The target is GsiA from Mycobacteriales, the ATP-binding protein of a glutathione importer; the sequence used here may cover just one domain. The binding site spans helices, strands and loops, and mixes nonpolar side chains and exposed backbone with charged groups, many of them arginines.

Target sequence: MSLRALDVTGGYERGRPVLENVSLEIPAGHLIGLTGPSGTGKSTLARILASLDAPWSGEVQIDGSRVAGTKFGVPAEFRGAVSMLFQSPRAATDPRQTLARIIGQPADIARRDIDIEALASEVGLTPDLLARRPHQVSDGQLQRAALARSLAQQPRYLICDEATAMLDAATTATIVRLIERRATDHGIGVLLISHDRDLLDACCTRVHELDDIRAG

The starting binder has 69 residues and three helices: SNRRARRAKREARREGGDVSDAVDDYLDDVADDYEDDYKKLFGKKNYKKGLEIFKLNLKHLYLYYMPID

In silico complex, binder last:
């Protein structure tokens, strides 16, 4: 069971590939690190793995099944299978909504009941924060809410695109421990994209440099 | 909202068009509605980058993970 990119080529503009024949595997239950210089295609690979962009060639597989891309969403059996955490929780959350509404969005979209307070507790948010809007909470509290939103989706795989870059060291450690626990206890496969090699070495089963997984 | 996202999908299907283009148009419309919010959050020089992330998050939440059946 894994999320895989197989010989993926892609980019922003045809004729100017950012990724060339890149392969990467994220096994269920493991944390895999990805690092490299800014602008080398880490976020492009993340979006392709999450079916937000289609590769020009190659493919993505979820648990051994090919995912053809994003023309009209993903096939029903893969809906909700991959979730993303973004670098800026303020950019990635609706500033007009309460934290409760933000956390509940995936369940509301899927028409599932969830225990918002239980999810908040799992990520270290006190109940009083659930009625607040993003401008009323810290970046760390908001990223905890974004993590709770991802968990409400019930993903098989989580892609963290520099998700702790704007956070202090203590908050980073807490969020990474929460993610590690979900990988261990629920078999979630995790891709951690970060410039912090010490963090990746401390928590990941394997760490890749993007330049090392570029073929050619 | 969920209602706007569902409507965009239905209109694209009914017209036989490319759903990806209709979805992108919807996301651009929502981003335009949030432009002032993002200028306050990120300033006039950086708000566009924030809006691109906002659109990616909406695309992720509403269009790829919304049930069809």

All structures here are computed, and every verdict on binding is a prediction drawn from the modeled interface, not a measurement. Each round makes substitutions in the template, the best binder so far.

## Round 1: Arg13 and Tyr64

Lysine in place of Arg13 (helix 1), with histidine in place of Tyr64 (helix 3), outperforms the starting design in silico. Tyr64 lay against target Leu52. His64 instead hydrogen-bonds to the backbone of target Ala50 and Gly80 and packs against Val74 and Gly80, while binder Leu63 takes up Leu52. Position 13 leaves target Phe72 and sits near the like-charged Arg79. The new hydrogen bonds are a plausible benefit, though neither substitution is tested alone. Both enter the template.

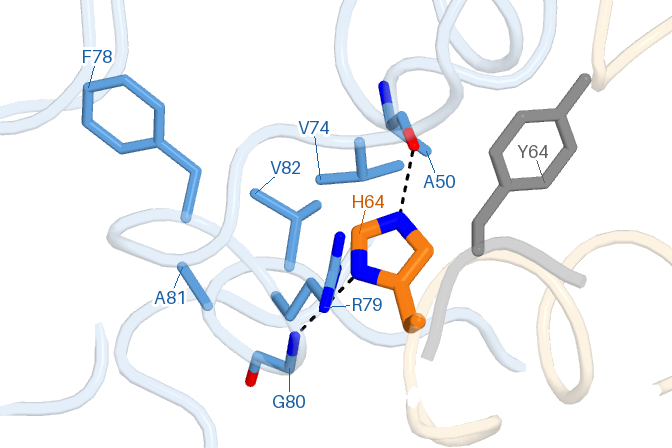
Histidine in place of Tyr64 near target Ala50, Val74 and Gly80, with the old side chain gray, the new one orange and target residues blue. Each close-up shows one of several predicted models, with close polar atoms joined by dashes; only those that persist from model to model count as bonds in the text.

## Round 2: Asp18 and Tyr65

Serine in place of Asp18 (the loop after helix 1) and asparagine in place of Tyr65 (helix 3) leave the design level with the template in silico. Ser18 only grazes target Lys71, where the aspartate packed. Asn65 gives up target Gly80 but keeps Pro106, Ile109 and Gln153, adding a hydrogen bond to Gln153. Gains and losses may cancel, and neither substitution is kept.

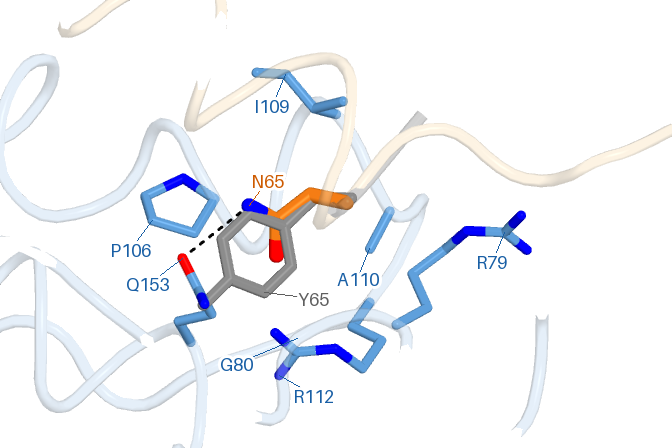
Asparagine in place of Tyr65, with target Gly80, Pro106, Ile109 and Gln153.

## Round 3: Gly17 and Asp18

With leucine in place of Gly17 and serine in place of Asp18, both in that loop, the design matches the template in silico. Gly17 brushed target Lys71 and Phe72, and Asp18 packed against Lys71; the new residues merely skim Lys71. This loop seems to contribute little, and the template stands.

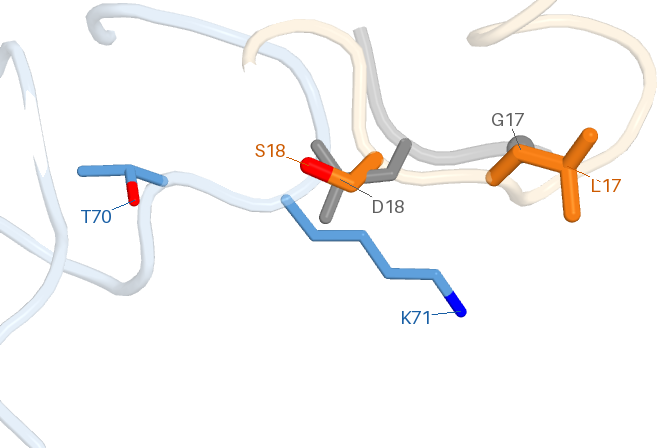
Leucine in place of Gly17 and serine in place of Asp18, beside target Thr70 and Lys71.

## Round 4: Gly17 and Tyr65

Pairing leucine in place of Gly17 with asparagine in place of Tyr65 gives a tie in silico. Leu17 finds no lasting partner. Asn65 again trades contact with target Gly80 for a hydrogen bond to Gln153, and its backbone now bonds to that of target Ala110. Binder Lys59, however, loses its salt bridge to target Asp53, possibly offsetting the gain. Nothing carries forward.

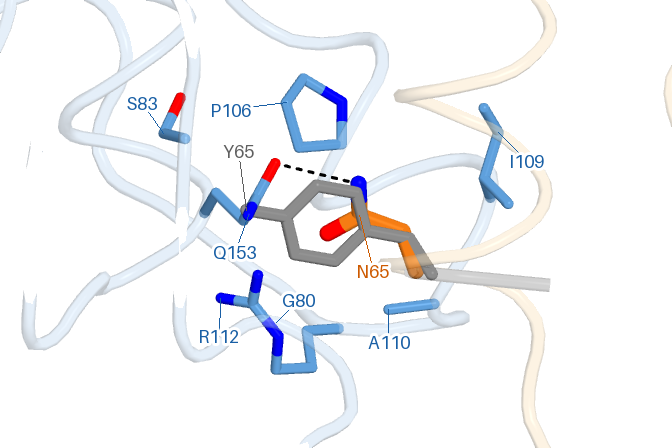
Asparagine in place of Tyr65, with target Pro106, Ile109, Ala110 and Gln153.

## Round 5: Tyr34 and Asn57

Glutamine in place of Tyr34 (helix 2), with glutamate in place of Asn57 (helix 3), underperforms in silico. Gln34 keeps the hydrogen bond to target Asp94 but loses the ring's packing across Asp94, Pro95 and Arg96, and binder Asp33 lets go of Arg96. Glu57 turns a hydrogen bond with target Arg149 into a salt bridge, while losing the bond to the Ala92 backbone. Either substitution could be responsible, and both are dropped.

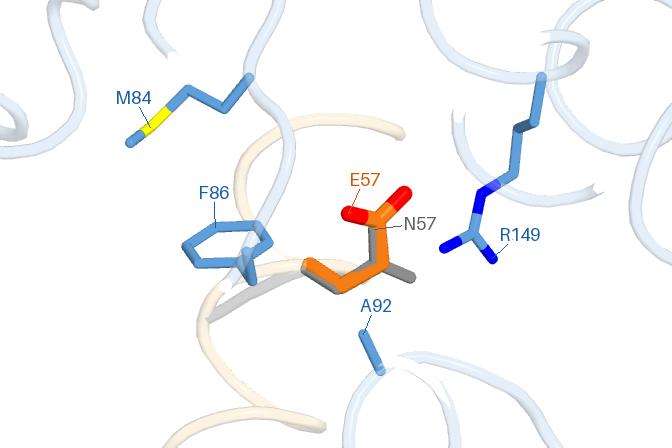
Glutamate in place of Asn57, with target Phe86, Ala92 and Arg149.

## Round 6: Lys9 and Tyr65

Methionine in place of Lys9 (helix 1), together with asparagine in place of Tyr65, outperforms the template in silico. Lys9 sat near target Arg79, positive beside positive, whereas neutral Met9 has no steady partner. Asn65 again hydrogen-bonds to target Gln153. Since Asn65 only tied in its earlier pairings, relief of repulsion is a reasonable explanation, but Met9 is never tested alone. This design becomes the template.

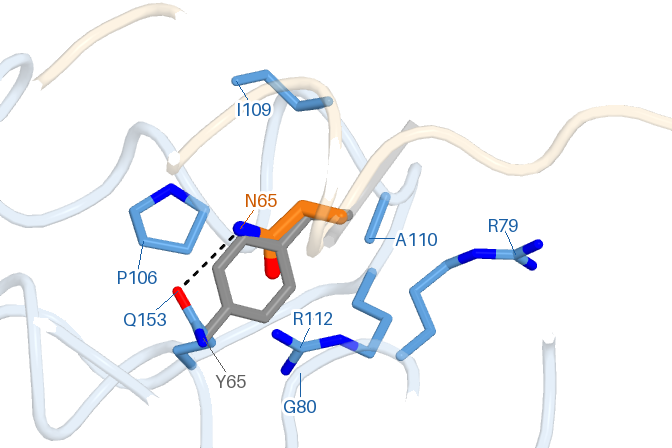
Asparagine in place of Tyr65, with target Arg79, Pro106, Ile109 and Gln153.

## Round 7: Asp33 and Ile68

Isoleucine in place of Asp33 (helix 2) and aspartate in place of Ile68 (the tail) make no clear difference in silico. Ile33 keeps a backbone hydrogen bond to target Arg96 but cannot form the salt bridge. Asp68 makes one with target Arg79, which the isoleucine hardly reached. One ion pair may simply replace another, and the template is unchanged.

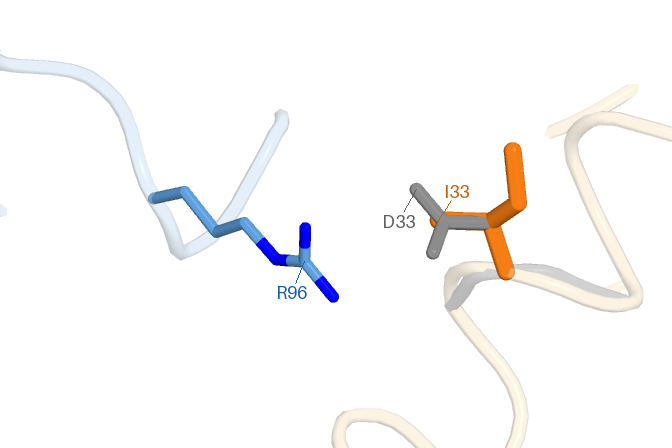
Isoleucine in place of Asp33, beside target Arg96.

## Round 8: Gly17 and His64

A design with isoleucine in place of Gly17 and asparagine in place of His64 keeps pace with the template in silico. Ile17 just brushes target Lys71. Asn64 retains the backbone-to-backbone bond with target Gly80 but loses the histidine's other hydrogen bonds and its packing against Val74, Gly80 and Val82. The contacts do not explain the tie, which cautions against crediting round 1 to those bonds alone. Neither substitution is adopted.

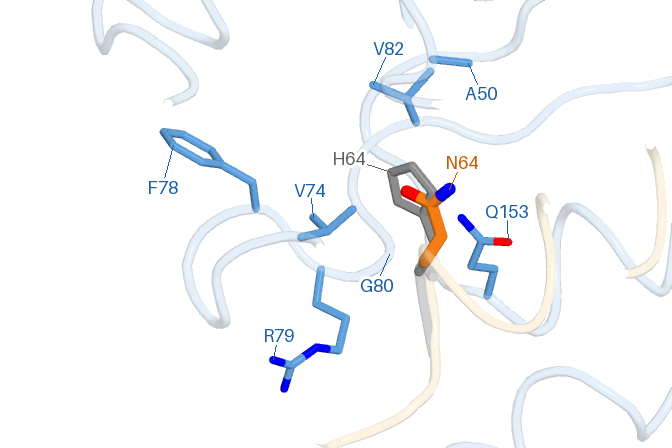
Asparagine in place of His64, with target Ala50, Val74, Gly80 and Val82.

## Round 9: Asp18 and Leu63

Arginine in place of Asp18, combined with tyrosine in place of Leu63 (helix 3), underperforms in silico. Arg18 still packs against target Lys71, and Tyr63 keeps target Leu52 while also reaching Gly73 and Val74. The contacts give no clear cause; a positive charge beside the lysine or crowding by the ring are possibilities. Both are discarded.

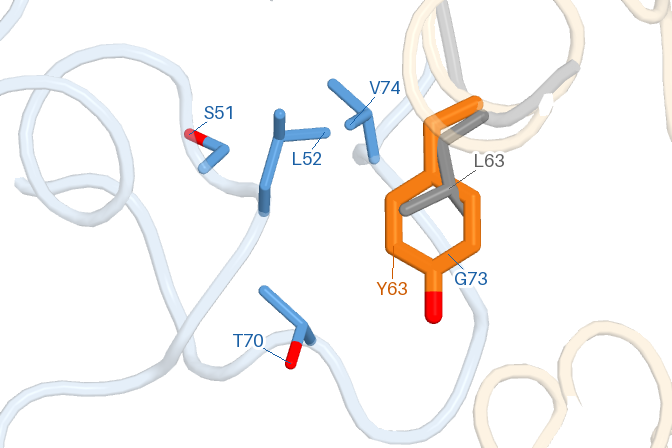
Tyrosine in place of Leu63, with target Leu52, Gly73 and Val74.

## Round 10: Leu41 and Ile53

The template is matched in silico by alanine in place of Leu41 (helix 2) with valine in place of Ile53 (helix 3). Ala41 no longer reaches target Pro95, but binder Asp37 now packs there. Val53 preserves the isoleucine's contacts with target Phe86, Ala91 and Ala92, so a smaller branched side chain appears sufficient. The template stays.

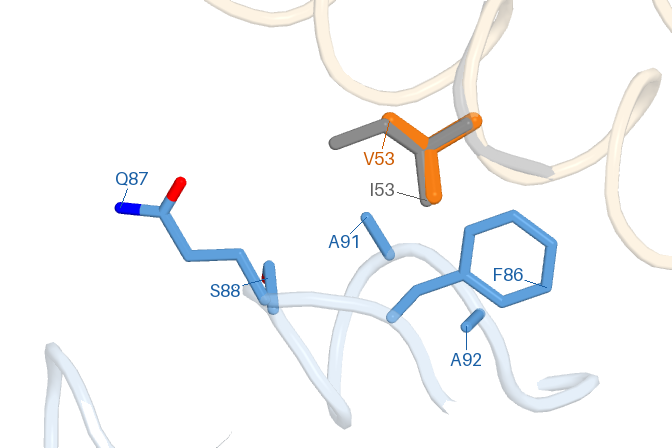
Valine in place of Ile53, with target Phe86, Ala91 and Ala92.

## Round 11: Leu58 and His64

Tyrosine in place of both Leu58 and His64, on helix 3, performs on a par with the template in silico. Leu58 scarcely met target Gln105; Tyr58 hydrogen-bonds to it and to Asp94. Tyr64 keeps most of the histidine's contacts, including the bond to the target's Ala50 backbone, but binder Leu63 leaves target Leu52. Added hydrogen bonds bring no net predicted gain, and neither tyrosine is kept.

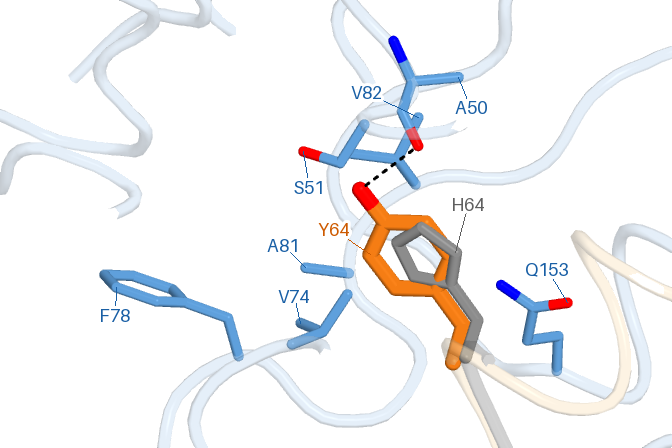
Tyrosine in place of His64, with target Ala50, Val74 and Val82.

## Round 12: Asn2 and Phe54

Tyrosine in place of Asn2 (helix 1) and arginine in place of Phe54 (helix 3) neither outperform nor underperform in silico. Tyr2 exchanges a hydrogen bond to target Asp108 for packing, and stays against Ile109. Arg54 abandons the phenylalanine's contact with target Asp94 and only grazes Ala91. Binder Lys59 regains its salt bridge to target Asp53, which may compensate. The template holds.

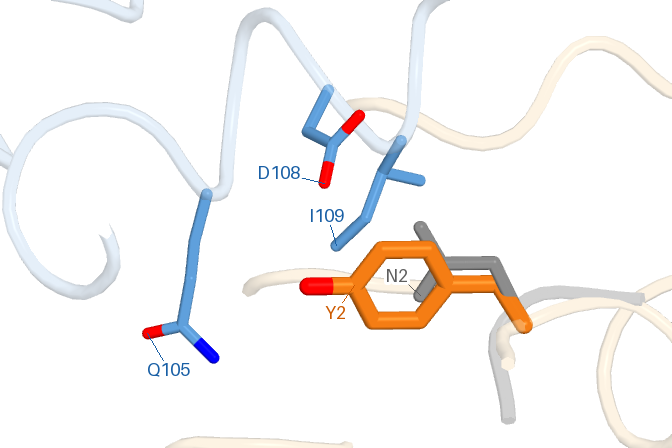
Tyrosine in place of Asn2, with target Asp108 and Ile109.

## Round 13: Arg6 and Leu58

Aspartate in place of Arg6 (helix 1), with threonine in place of Leu58, comes out even in silico. Asp6 forms a salt bridge with target Arg111, where there were like charges, but gives up the arginine's packing and its hydrogen bond to the target's Ile109 backbone. Thr58 loses the faint contact with target Gln105. The trade looks balanced, and neither is retained.

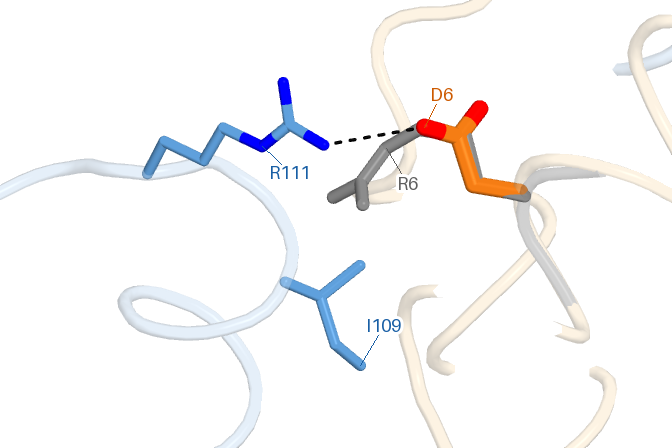
Aspartate in place of Arg6, with target Ile109 and Arg111.

## Round 14: Arg6 and Lys49

In silico, lysine in place of Arg6 and arginine in place of Lys49 (helix 3) amount to a draw. Lys6 remains near the positive target Arg111, without the arginine's packing or hydrogen bond. Neither residue at position 49 engages the target steadily. The contacts of Arg6 therefore seem dispensable, and the template is kept.

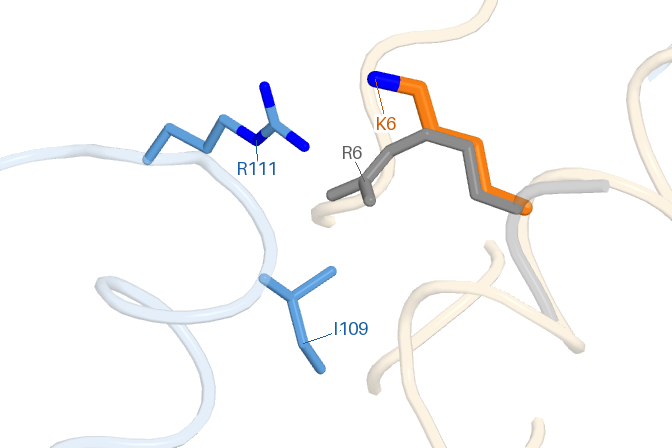
Lysine in place of Arg6, with target Ile109 and Arg111.

## Round 15: Tyr34 and Leu56

With aspartate in place of Tyr34 and glutamine in place of Leu56 (helix 3), the design underperforms in silico. Asp34 loses the tyrosine's hold on target Asp94 and Pro95 and hardly meets Arg96, while binder Asp33 and Asp37 both lose their salt bridges to Arg96. Polar Gln56 keeps target Arg47 and Phe86 but leaves the nonpolar Leu52. Together with round 5, this suggests that the Tyr34 ring steadies helix 2 against the target, although both rounds also break the contact between position 56 and Leu52. Neither substitution is kept.

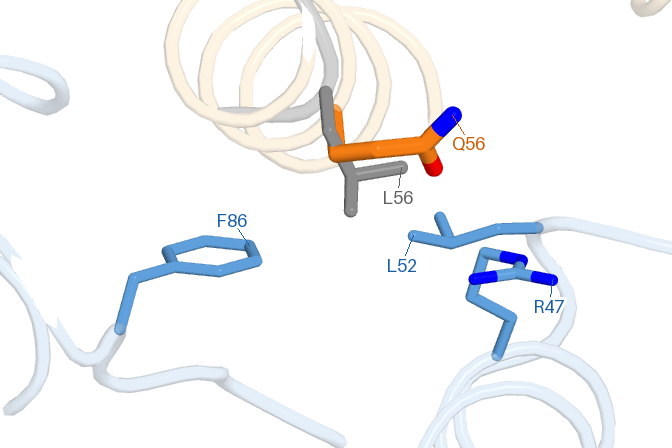
Glutamine in place of Leu56, with target Arg47, Leu52 and Phe86.

## What the predictions favor

The best design comes from round 6 and carries Met9, Lys13, His64 and Asn65. It outperforms the starting design in silico by a wide margin, and its interface is predicted with confidence.

Final sequence: SNRRARRAMREAKREGGDVSDAVDDYLDDVADDYEDDYKKLFGKKNYKKGLEIFKLNLKHLYLHNMPID

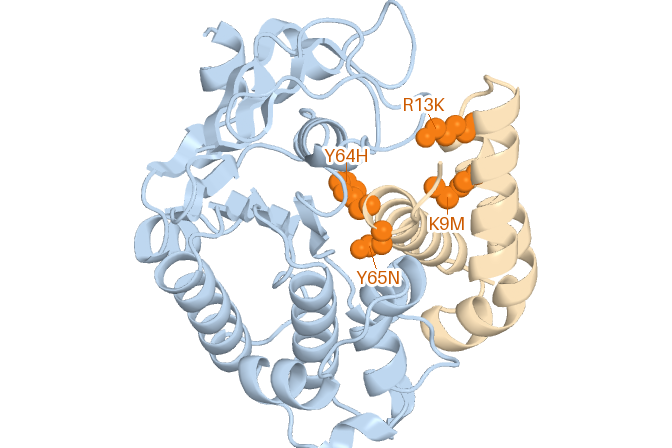
The final complex, with the target pale blue, the binder pale orange and side chains that differ from the start as orange spheres.

Helices 2 and 3 carry most of the modeled interface. On helix 2, the predictions favor tyrosine at position 34, lying across target Asp94, Pro95 and Arg96, with acidic side chains nearby for Arg96. On helix 3, they favor a branched nonpolar residue at 53 against target Phe86, leucines at 56 and 63 against target Leu52, and asparagine at 57 bonding to target Ala92 and Arg149, though each was only varied alongside another substitution. Binder Tyr38, Phe42, His60 and Leu61 also make close contacts but were never varied.

Position 64 accepts histidine, asparagine or tyrosine, each keeping a backbone bond to target Gly80, and asparagine at 65 can hydrogen-bond to target Gln153. A neutral residue at 9 appears to suit the area around target Arg79, while positions 2, 6, 17 and 58 look tolerant. The predictions argue against shorter polar replacements for Tyr34 in the pairings tried, and against combining arginine at 18 with tyrosine at 63. An extra salt bridge or hydrogen bond does not reliably improve predicted binding, particularly when existing packing is lost with it.